The binder, a 93-residue minibinder, covered a patch of Peptidase E where a loop runs into a helix beside strand residues, a surface mixing hydrophobic side chains with lysines and aspartates.

Target sequence: MGKYYLFSDFSEENGFSLVADDFKKDIKNYNQIVFIASCPTASEVTDKYVEKYLEWFERIGIHFNSKVVLDNRINSEKMIDAINNASLIYLMGGTTPLQMKFLLDNQLVNAIRNVDCLIMGLSAGAINMAEISILTMTCGHDKQEIYKGVGIVDKSVEPHFTLDNYTDELKKLSYDYSIYAMCDESAIIIRDNQCVYYGDIYFLKDGNVKKL

Starting binder sequence: VDIILVFDFSDDGIDSYLEIPDDDGNDVTYSFIEDDDDLVVSVYVNGGHELIRVPIDSDDDFEEEVEIDIEYRNAETGERERVRVRVRIIIRR

Folding the sequences together gives this model.
């Protein structure tokens, strides 16, 4: 039984404020945060976003004693060790299929499945946490793709959703899959078998849309 | 393309249906949701879509005609095409 947070995105102004109390409740210790890059070759860009998210944590009173960024700068043995010692694992946003390939190439999927710390994903990271990862052109991918994700949550998410972009693509996908369409400034908080929804989230199924 | 969308509000929810008076071969579907005091309607034509937002904060019957342009990709030619759609929206309380 684990704890998982699924995000779309948040504004610079708000940062993590929506879920500040949830983080403080669910983080067991503050020894080490582990960031998993979505573009493993772009370390300067990755580090810029890592600094941003650490500042968002500091804004809500959370400080980690150390951090590890998982990208091409370290080997897979060190990545697995970092995951096994993580207080929090953060699958970053960015290039969805590149992140999944990186996880597979470095044998990180089983390592992630076997930890008992809080795991969070934002945008691409949230997509990749699912049993079934659904990549839509609606939210900006080059092509529609469906693959087996990390498999730690049973919710397939569509990030950056708005009602005026409930495309034919999404409607058609809803006949084969249950999709959690997440507007920005929203969150799905999963604790064991219970879910808490913050912000605007729409459930897409069988051609229908329902606000959660 | 001329279409009619009827929304029947009752204590049990909203029943709806689509009529196409002069079928011209376009593939037309729709979806809808209540969003606060609005009915949000998505109209799909040949894989393109557009959104219509209709106020529903009155208890009265309501009828409105809206013209929208829907851009879609023609499956046979690969070219972007545009169709004008006249949508007659009927809300019955």
């Amino acid at each position: 039984m684990g704890k998982y947070y699924l995000f779309s995105d948040f504004s610079e102004e708000n940062g993590f404020s929506l879920v500040a109390d949830d983080f403080k409740k669910d983080i067991k210790n503050y020894n080490q945060i582990v960031f998993i890059a979505s573009c493993p070759t772009a370390s300067e860009v990755t580090d810029k976003y890592v600094e941003k998210y650490l500042e968002w944590f500091e804004r809500i009173g959370i400080h980690f004693n150390s951090k590890v960024v998982l990208d091409n700068r370290i080997n897979s043995e060190k990545m697995i060790d970092a995951i096994n010692n993580a207080s929090l694992i953060y699958l970053m946003g960015g290039t969805t299929p590149l992140q999944m390939k990186f996880l597979l190439d470095n044998q990180l999927v089983n390592a992630i499945r076997n930890v008992d710390c809080l795991i969070m994903g934002l945008s691409a990271g949230a997509i990749n946490m699912a049993e079934i990862s659904i990549l839509t052109m609606t939210c900006g991918h080059d092509k529609q793709e469906i693959y087996k994700g990390v498999g730690i949550v049973d919710k397939s998410v569509e990030p950056h959703f708005t009602l005026d972009n409930y495309t034919d693509e999404l409607k058609k996908l809803s006949y084969d899959y249950s999709i959690y369409a997440m507007c920005d400034e929203s969150a799905i908080i999963i604790r064991d078998n219970q879910c808490v929804y913050y912000g605007d989230i729409y459930f897409l199924k069988d051609g229908n849309v329902k606000k959660l | 393309v001329d279409i009619i969308l009827v929304f029947d509000f009752s204590d049990d929810g909203i029943d709806s249906y689509l009529e196409i008076p002069d079928d011209d071969g376009n593939d037309v579907t729709y979806s809808f949701i209540e969003d606060d005091d609005d009915l949000v309607v998505s109209v799909y034509v040949n894989g393109g879509h557009e959104l219509i937002r209709v106020p529903i904060d009155s208890d009265d019957d309501f009828e409105e005609e809206v013209e929208i342009d829907i851009e879609y990709r023609n499956a046979e030619t690969g070219e972007r095409e545009r169709v004008r759609v006249r949508v007659r929206i009927i809300i019955r309380r």

Binder strand 3 lay against the target's Leu163, Tyr202, Val209, Lys210 and helical Lys171, while strands 4 and 5 met the stretch from Leu163 to Lys171. Below, every residue numbered 163 or higher belongs to the target, and all others to the binder. All structures and outcomes came from computation rather than experiment. Each candidate was compared with the parent sequence, the best design up to that point.

## Candidate 1: position 49

The substitution p.His49Ser underperformed in silico. On strand 5, His49 had hydrogen-bonded to the backbone of target Asp164 and rested against Thr167. Serine was probably too short to do both, although the variant could not be placed reliably on the target.

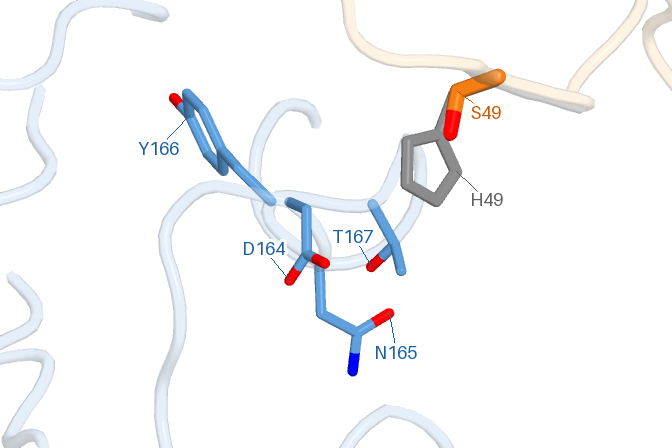
Close-up of p.His49Ser laid onto the parent's pose, with the old side chain gray, the new one orange, and target Asp164, Asn165, Tyr166 and Thr167 blue. Only one of the repeated predictions is pictured each time, with dashes for its possible hydrogen bonds; the discussion ignores those that don't recur across predictions.

## Candidate 2: positions 35 and 40

Together, p.Asp35Leu + p.Val40Leu underperformed the parent sequence in silico. Asp35 on strand 3 had leaned on target Leu163, whereas Val40 on strand 4 had no consistent contact. Two leucines might seem suited to a hydrophobic neighbor, but no dependable binding arrangement emerged, and the pair did not separate their effects.

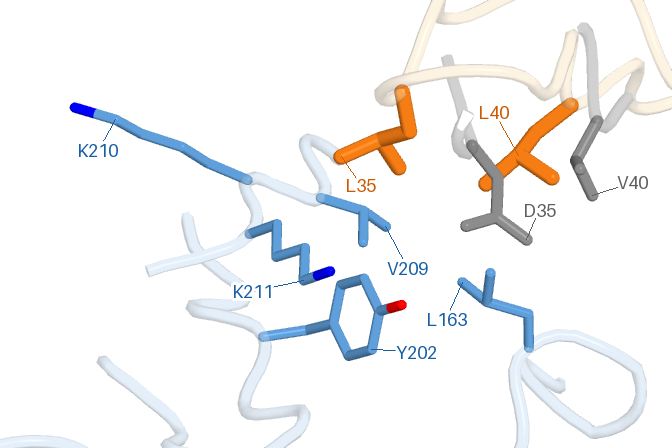
The p.Asp35Leu + p.Val40Leu pair with target Leu163, Tyr202 and Val209 to Lys211.

## Candidate 3: position 35

On its own, p.Asp35Leu also underperformed in silico. Replacing the aspartate beside target Leu163 was therefore enough to leave the binder's placement uncertain. Leucine may have fitted poorly, or the negative charge may have been useful near the target's lysines.

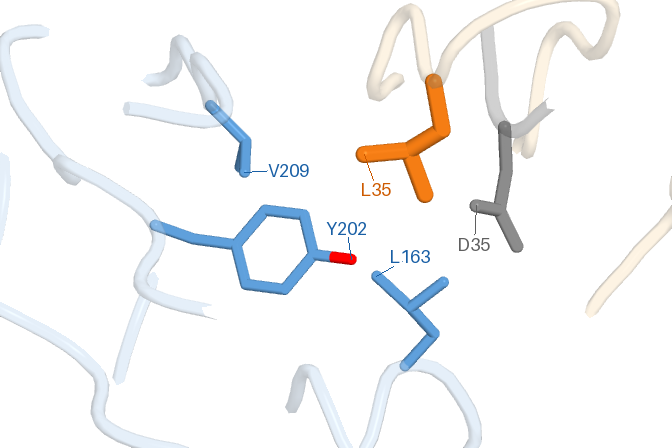
The p.Asp35Leu site beside target Leu163, Tyr202 and Val209.

## Candidate 4: positions 33 and 40

The candidate carrying p.Ile33Met + p.Val40Tyr underperformed in silico. Ile33 on strand 3 had nestled among target Leu163, Tyr202, Val209 and Lys210, the most hydrophobic part of the site. A flexible methionine might have filled it less neatly, or tyrosine might have crowded the neighboring strand. The modelled complex was too uncertain to tell.

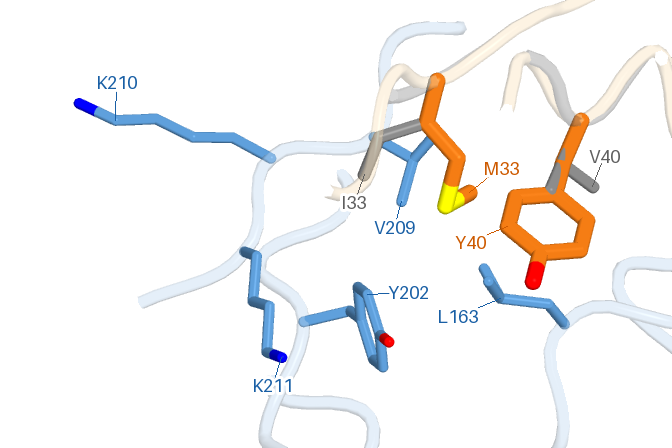
Overlay of p.Ile33Met + p.Val40Tyr on the parent's pose, with target Leu163, Tyr202 and Val209 to Lys211.

## Candidate 5: positions 35 and 49

With p.Asp35Phe + p.His49Lys, the design underperformed in silico. A bulky ring replaced the small acid next to target Leu163, and a flexible cation replaced the histidine that had bonded to the Asp164 backbone. Either could have disturbed the fit, and no new contacts could be assigned with confidence.

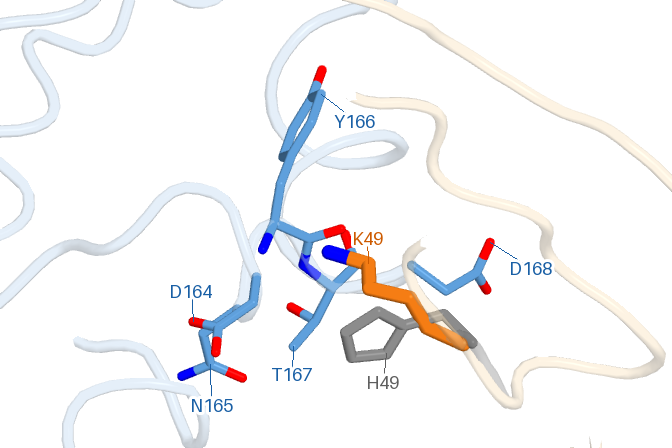
The p.His49Lys substitution superimposed on the parent's pose, near target Asp164 to Asp168.

## Candidate 6: positions 33 and 44

In silico, p.Ile33Leu + p.Tyr44Arg underperformed the parent sequence. Tyr44 on strand 4 had hydrogen-bonded to the backbone of target Tyr166 while lying against Thr167, Asp168 and Lys171. Arginine removed that aromatic surface, and leucine shifted the branch point of the side chain facing Leu163 and Val209. Without a trustworthy pose, neither could be singled out.

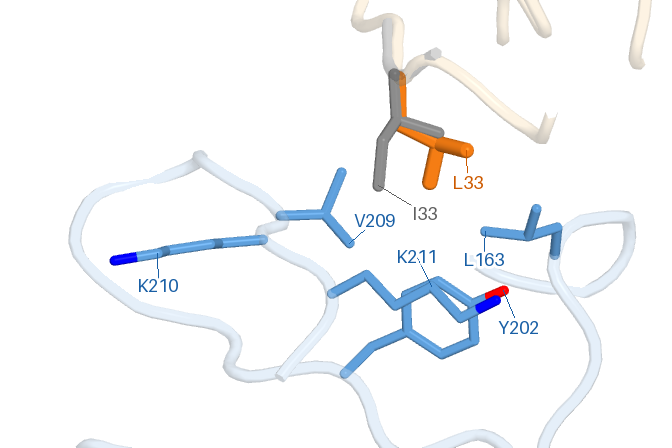
The p.Ile33Leu substitution laid onto the parent's pose among target Leu163, Tyr202 and Val209 to Lys211.

## Candidate 7: positions 30 and 44

The pairing p.Tyr30Gln + p.Tyr44Arg likewise underperformed in silico, with no well-defined complex. Tyr30 on strand 3 had only grazed target Lys171, so the more extensively engaged Tyr44 was the likelier loss. Arginine there might also have been repelled by Lys171, though it was not tested alone.

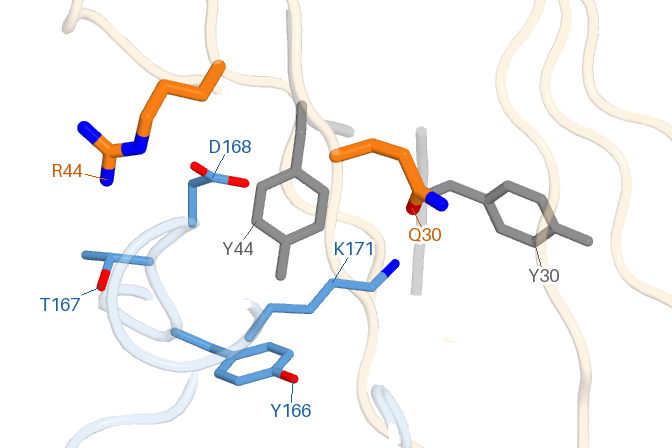
The p.Tyr30Gln + p.Tyr44Arg pair with target Tyr166, Thr167, Asp168 and Lys171.

## Candidate 8: positions 32 and 49

Combining p.Phe32Met + p.His49Ser gave a design that underperformed in silico and could not be positioned reliably. Phe32 on strand 3 had made only glancing contact with target Val209. Since serine at 49 had already been unfavorable alone, losing the histidine's bond to Asp164 could account for the result, leaving methionine's effect unknown.

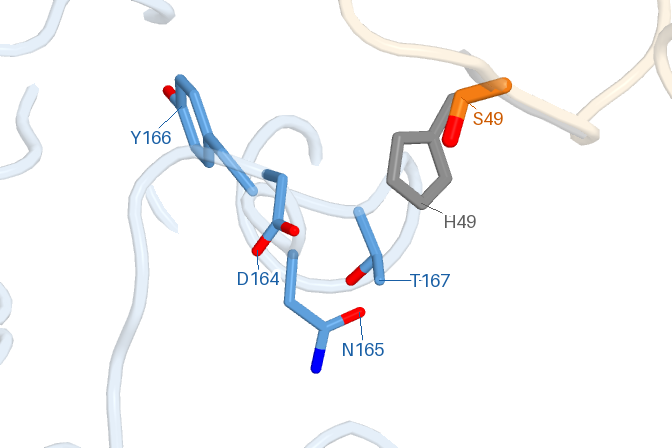
Overlay of p.His49Ser on the parent's pose, beside target Asp164 to Thr167.

## Candidate 9: position 35

The charge reversal p.Asp35Arg underperformed in silico. A long cation replaced the aspartate against target Leu163, and the binding geometry became uncertain. Leucine, phenylalanine and arginine had each added bulk here while removing the negative charge, so size and charge both remained plausible explanations.

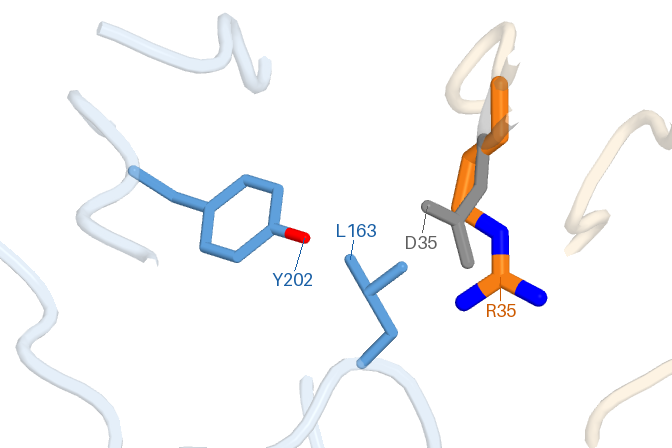
The p.Asp35Arg substitution set onto the parent's pose, with target Leu163 and Tyr202.

## Candidate 10: positions 31 and 44

The substitutions p.Ser31Thr + p.Tyr44Lys underperformed in silico, leaving the starting design as the parent sequence. Both Ser31, on strand 3, and Tyr44 had touched target Lys171. Threonine added a methyl group there, and lysine exchanged a ring for a like charge. Crowding or repulsion was conceivable, but no reliable structure showed either.

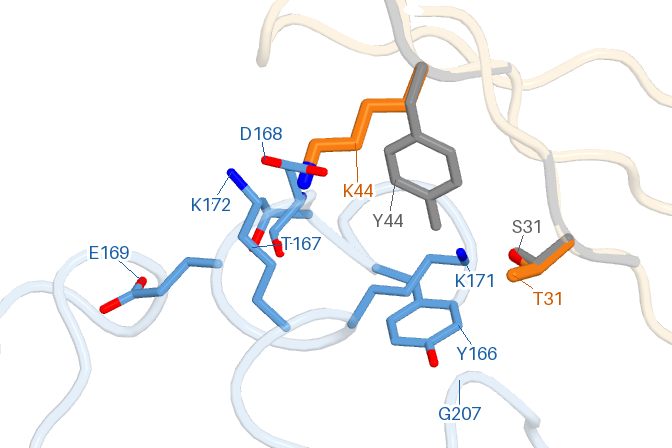
Overlay of p.Ser31Thr + p.Tyr44Lys on the parent's pose, with target residues including Tyr166, Asp168, Lys171 and Gly207.

## Candidate 11: positions 29 and 33

The substitutions p.Thr29Asp + p.Ile33Val outperformed the parent sequence in silico, and both were carried forward. On strand 3, Thr29 had merely brushed target Lys171, whereas Asp29 formed a salt bridge with it. The smaller Val33 kept Leu163, Tyr202 and Val209 as partners but gave up Lys210, and the unchanged Asp35 gained a salt bridge to Lys211. Better charge pairing along the strand plausibly helped, though the credit could not be divided between the two substitutions.

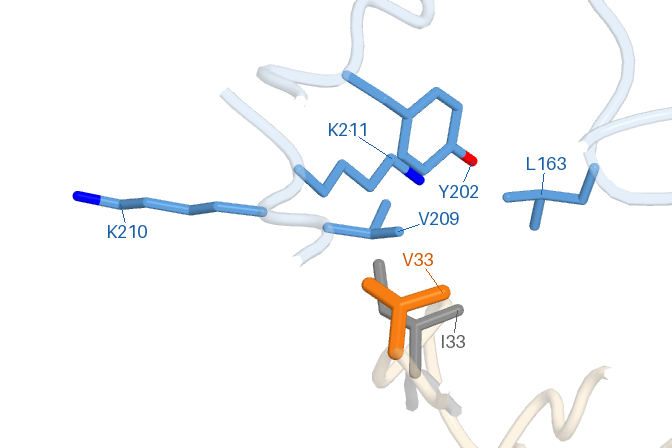
The p.Ile33Val site among target Leu163, Tyr202 and Val209 to Lys211.

## Candidate 12: position 58

The p.Ser58Asp variant roughly matched the parent sequence in silico and was not retained. Position 58 lay in a binder loop, where neither serine nor aspartate made steady contact with the target. The added charge apparently had no partner within reach.

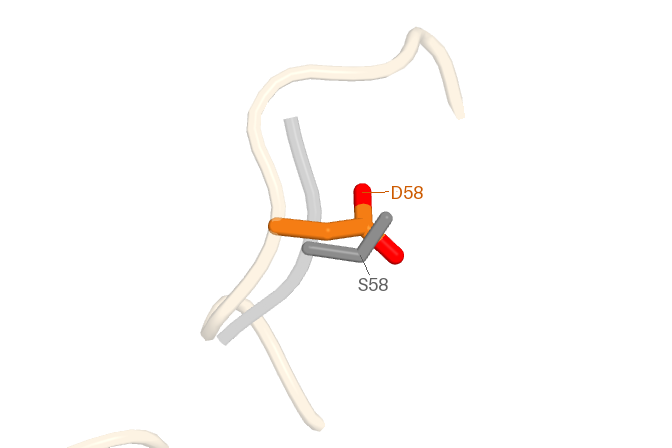
The p.Ser58Asp site, with no target residue close enough to be drawn.

## Candidate 13: position 51

With p.Leu51Tyr, the design performed about level with the parent sequence in silico, and leucine was kept. Leu51 on strand 5 had rested on target Leu163 and Asp164. Tyrosine touched only Asp164, while His49 picked up a hydrogen bond to Asn165. The gain and the loss may have offset each other.

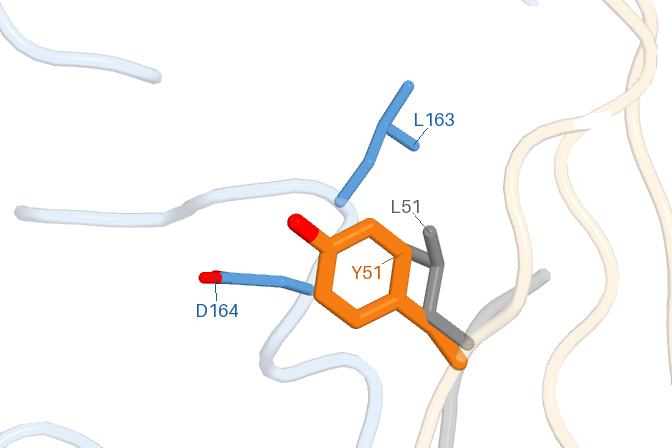
The p.Leu51Tyr site next to target Leu163 and Asp164.

## Candidate 14: positions 34 and 51

The pair p.Glu34Trp + p.Leu51Asn underperformed by a wide margin in silico and yielded no credible pose. Glu34 on strand 3 had been at the fringe of target Lys211, so tryptophan added bulk and removed a possibly helpful charge. Asparagine offered Leu163 and Asp164 less packing surface than leucine or tyrosine. Either change, or both, could have caused the drop.

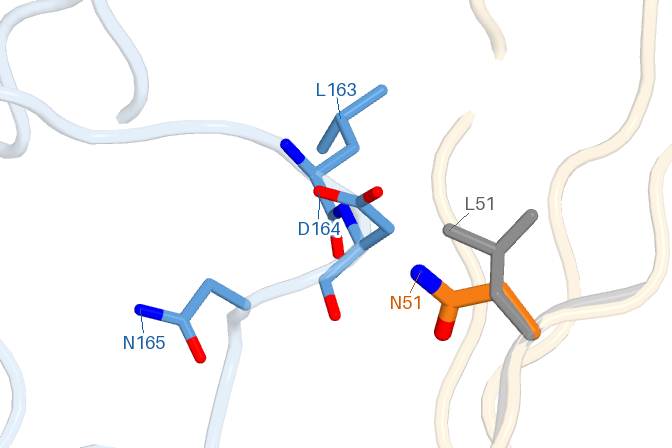
The p.Leu51Asn substitution laid onto the parent's pose, with target Leu163, Asp164 and Asn165.

## Candidate 15: position 42

The single substitution p.Ser42Ile outperformed the parent sequence by a wide margin in silico and was carried forward. On strand 4, serine and isoleucine alike only skimmed target Leu163 and Tyr166, so the direct contacts did not explain the gain. Elsewhere, Ser31 acquired a hydrogen bond to Lys171. Isoleucine favors strand conformations and may have steadied the sheet that presented these residues.

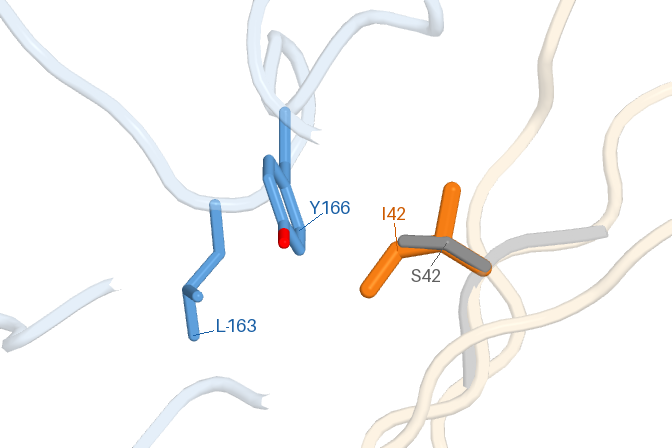
The p.Ser42Ile site with target Leu163 and Tyr166.

## Candidate 16: positions 35 and 40

In silico, p.Asp35Val + p.Val40Met outperformed the parent sequence, and both were kept. Asp35 had contacted target Leu163 and formed a salt bridge with Lys211, whereas Val35 simply lay against Lys211. Val40 by then touched Leu163, as did the methionine replacing it. His49 gained contact with Asn165, and Leu51 lost Leu163.

The acid at 35 was thus dispensable in this setting. Compact valine may have suited the strand better than the larger residues tried earlier, or methionine may have fitted Leu163 better. Neither was tested alone, and the parent sequence had changed since those earlier candidates.

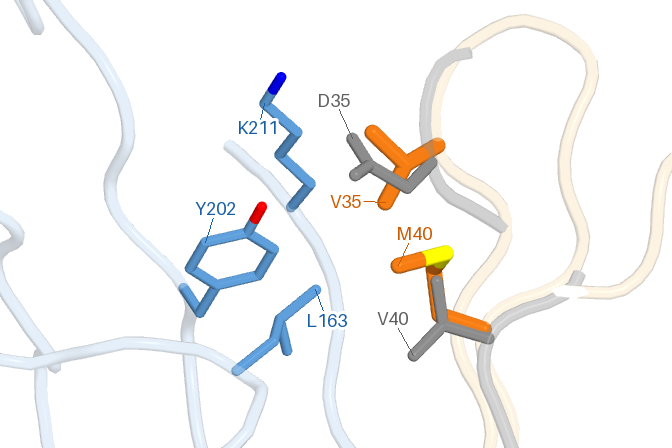
The p.Asp35Val + p.Val40Met pair with target Leu163, Tyr202 and Lys211.

## Candidate 17: positions 31 and 42

The candidate with p.Ser31Leu + p.Ile42Val heavily underperformed in silico. Ser31 had sat against target Tyr166 and hydrogen-bonded to Lys171, a bond that leucine's larger, nonpolar side chain could not make. Valine trimmed the isoleucine at the edge of Leu163 and Tyr166. The complex was too poorly defined to show which mattered more.

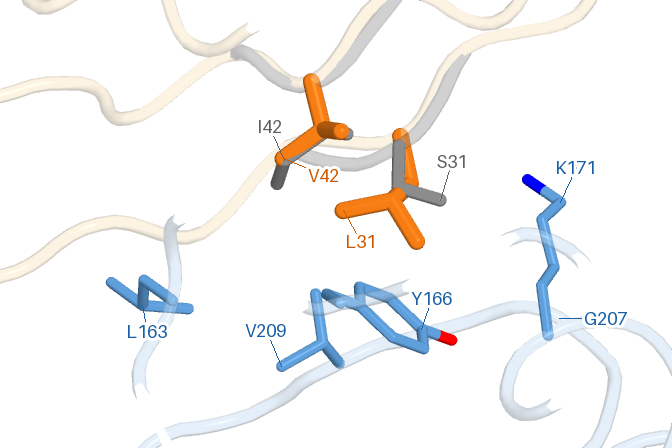
Overlay of p.Ser31Leu + p.Ile42Val on the parent's pose, with target Leu163, Tyr166, Lys171, Gly207 and Val209.

## Candidate 18: position 31

Alone, p.Ser31Asn greatly underperformed the parent sequence in silico. Asn31 still lay against target Tyr166 and made new hydrogen bonds to it and to the Gly207 backbone, while Leu51 regained Leu163. However, serine's bond to Lys171 disappeared, as did the bond from the binder's Tyr30 backbone to that lysine. This suggested that holding Lys171 mattered more than adding hydrogen bonds nearby.

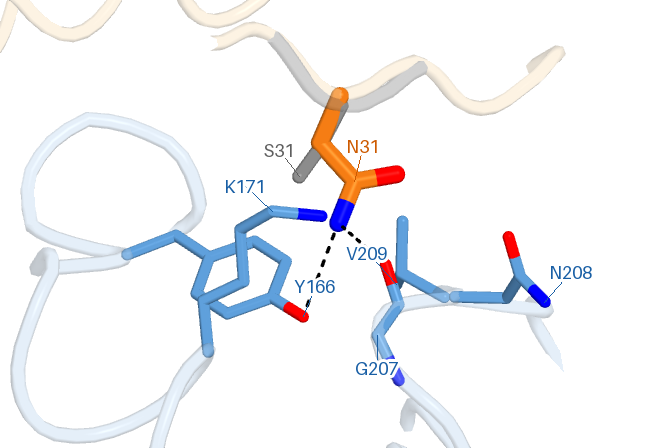
The p.Ser31Asn site with target Tyr166, Lys171 and Gly207 to Val209.

## The resulting design and the target's preferences

Candidate 16 was the best overall and far outperformed the starting design in silico, with a confidently modelled interface. It carried p.Thr29Asp + p.Ile33Val + p.Asp35Val + p.Val40Met + p.Ser42Ile.

Final binder sequence: VDIILVFDFSDDGIDSYLEIPDDDGNDVDYSFVEVDDDLMVIVYVNGGHELIRVPIDSDDDFEEEVEIDIEYRNAETGERERVRVRVRIIIRR

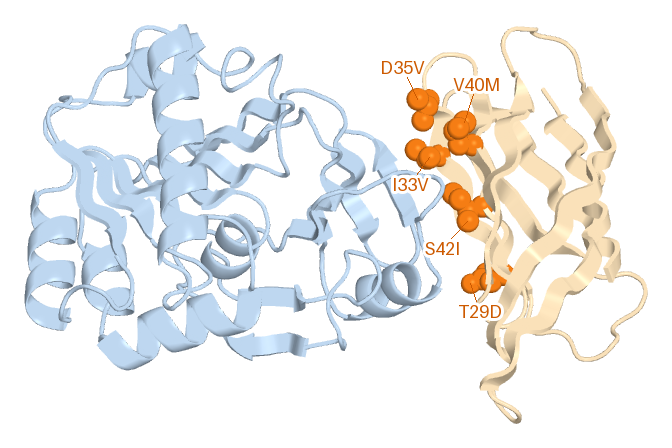
The whole final complex, with the target pale blue, the binder pale orange, and side chains that differ from the start as orange spheres.

The predictions favored a binder that surrounded target Lys171 with polar partners: an aspartate at 29, the backbone at 30 and a small serine at 31. Toward Leu163 and Val209 to Lys211, they favored compact valines at 33 and 35 with methionine at 40, although these three and Asp29 were only ever introduced in pairs. Isoleucine at 42 gave the one large predicted gain traceable to a single substitution, despite its slight contact.

Along the target's loop, the predictions favored keeping Tyr44 and His49, whose rings combined packing with hydrogen bonds to the target backbone, and they accepted leucine or tyrosine at 51. The clearest choices to avoid were asparagine at 31, leucine or arginine at 35, and serine at 49, each unfavorable alone. Leucine at 31, lysine or arginine at 44 and asparagine at 51 were also suspect, but only on the evidence of paired substitutions.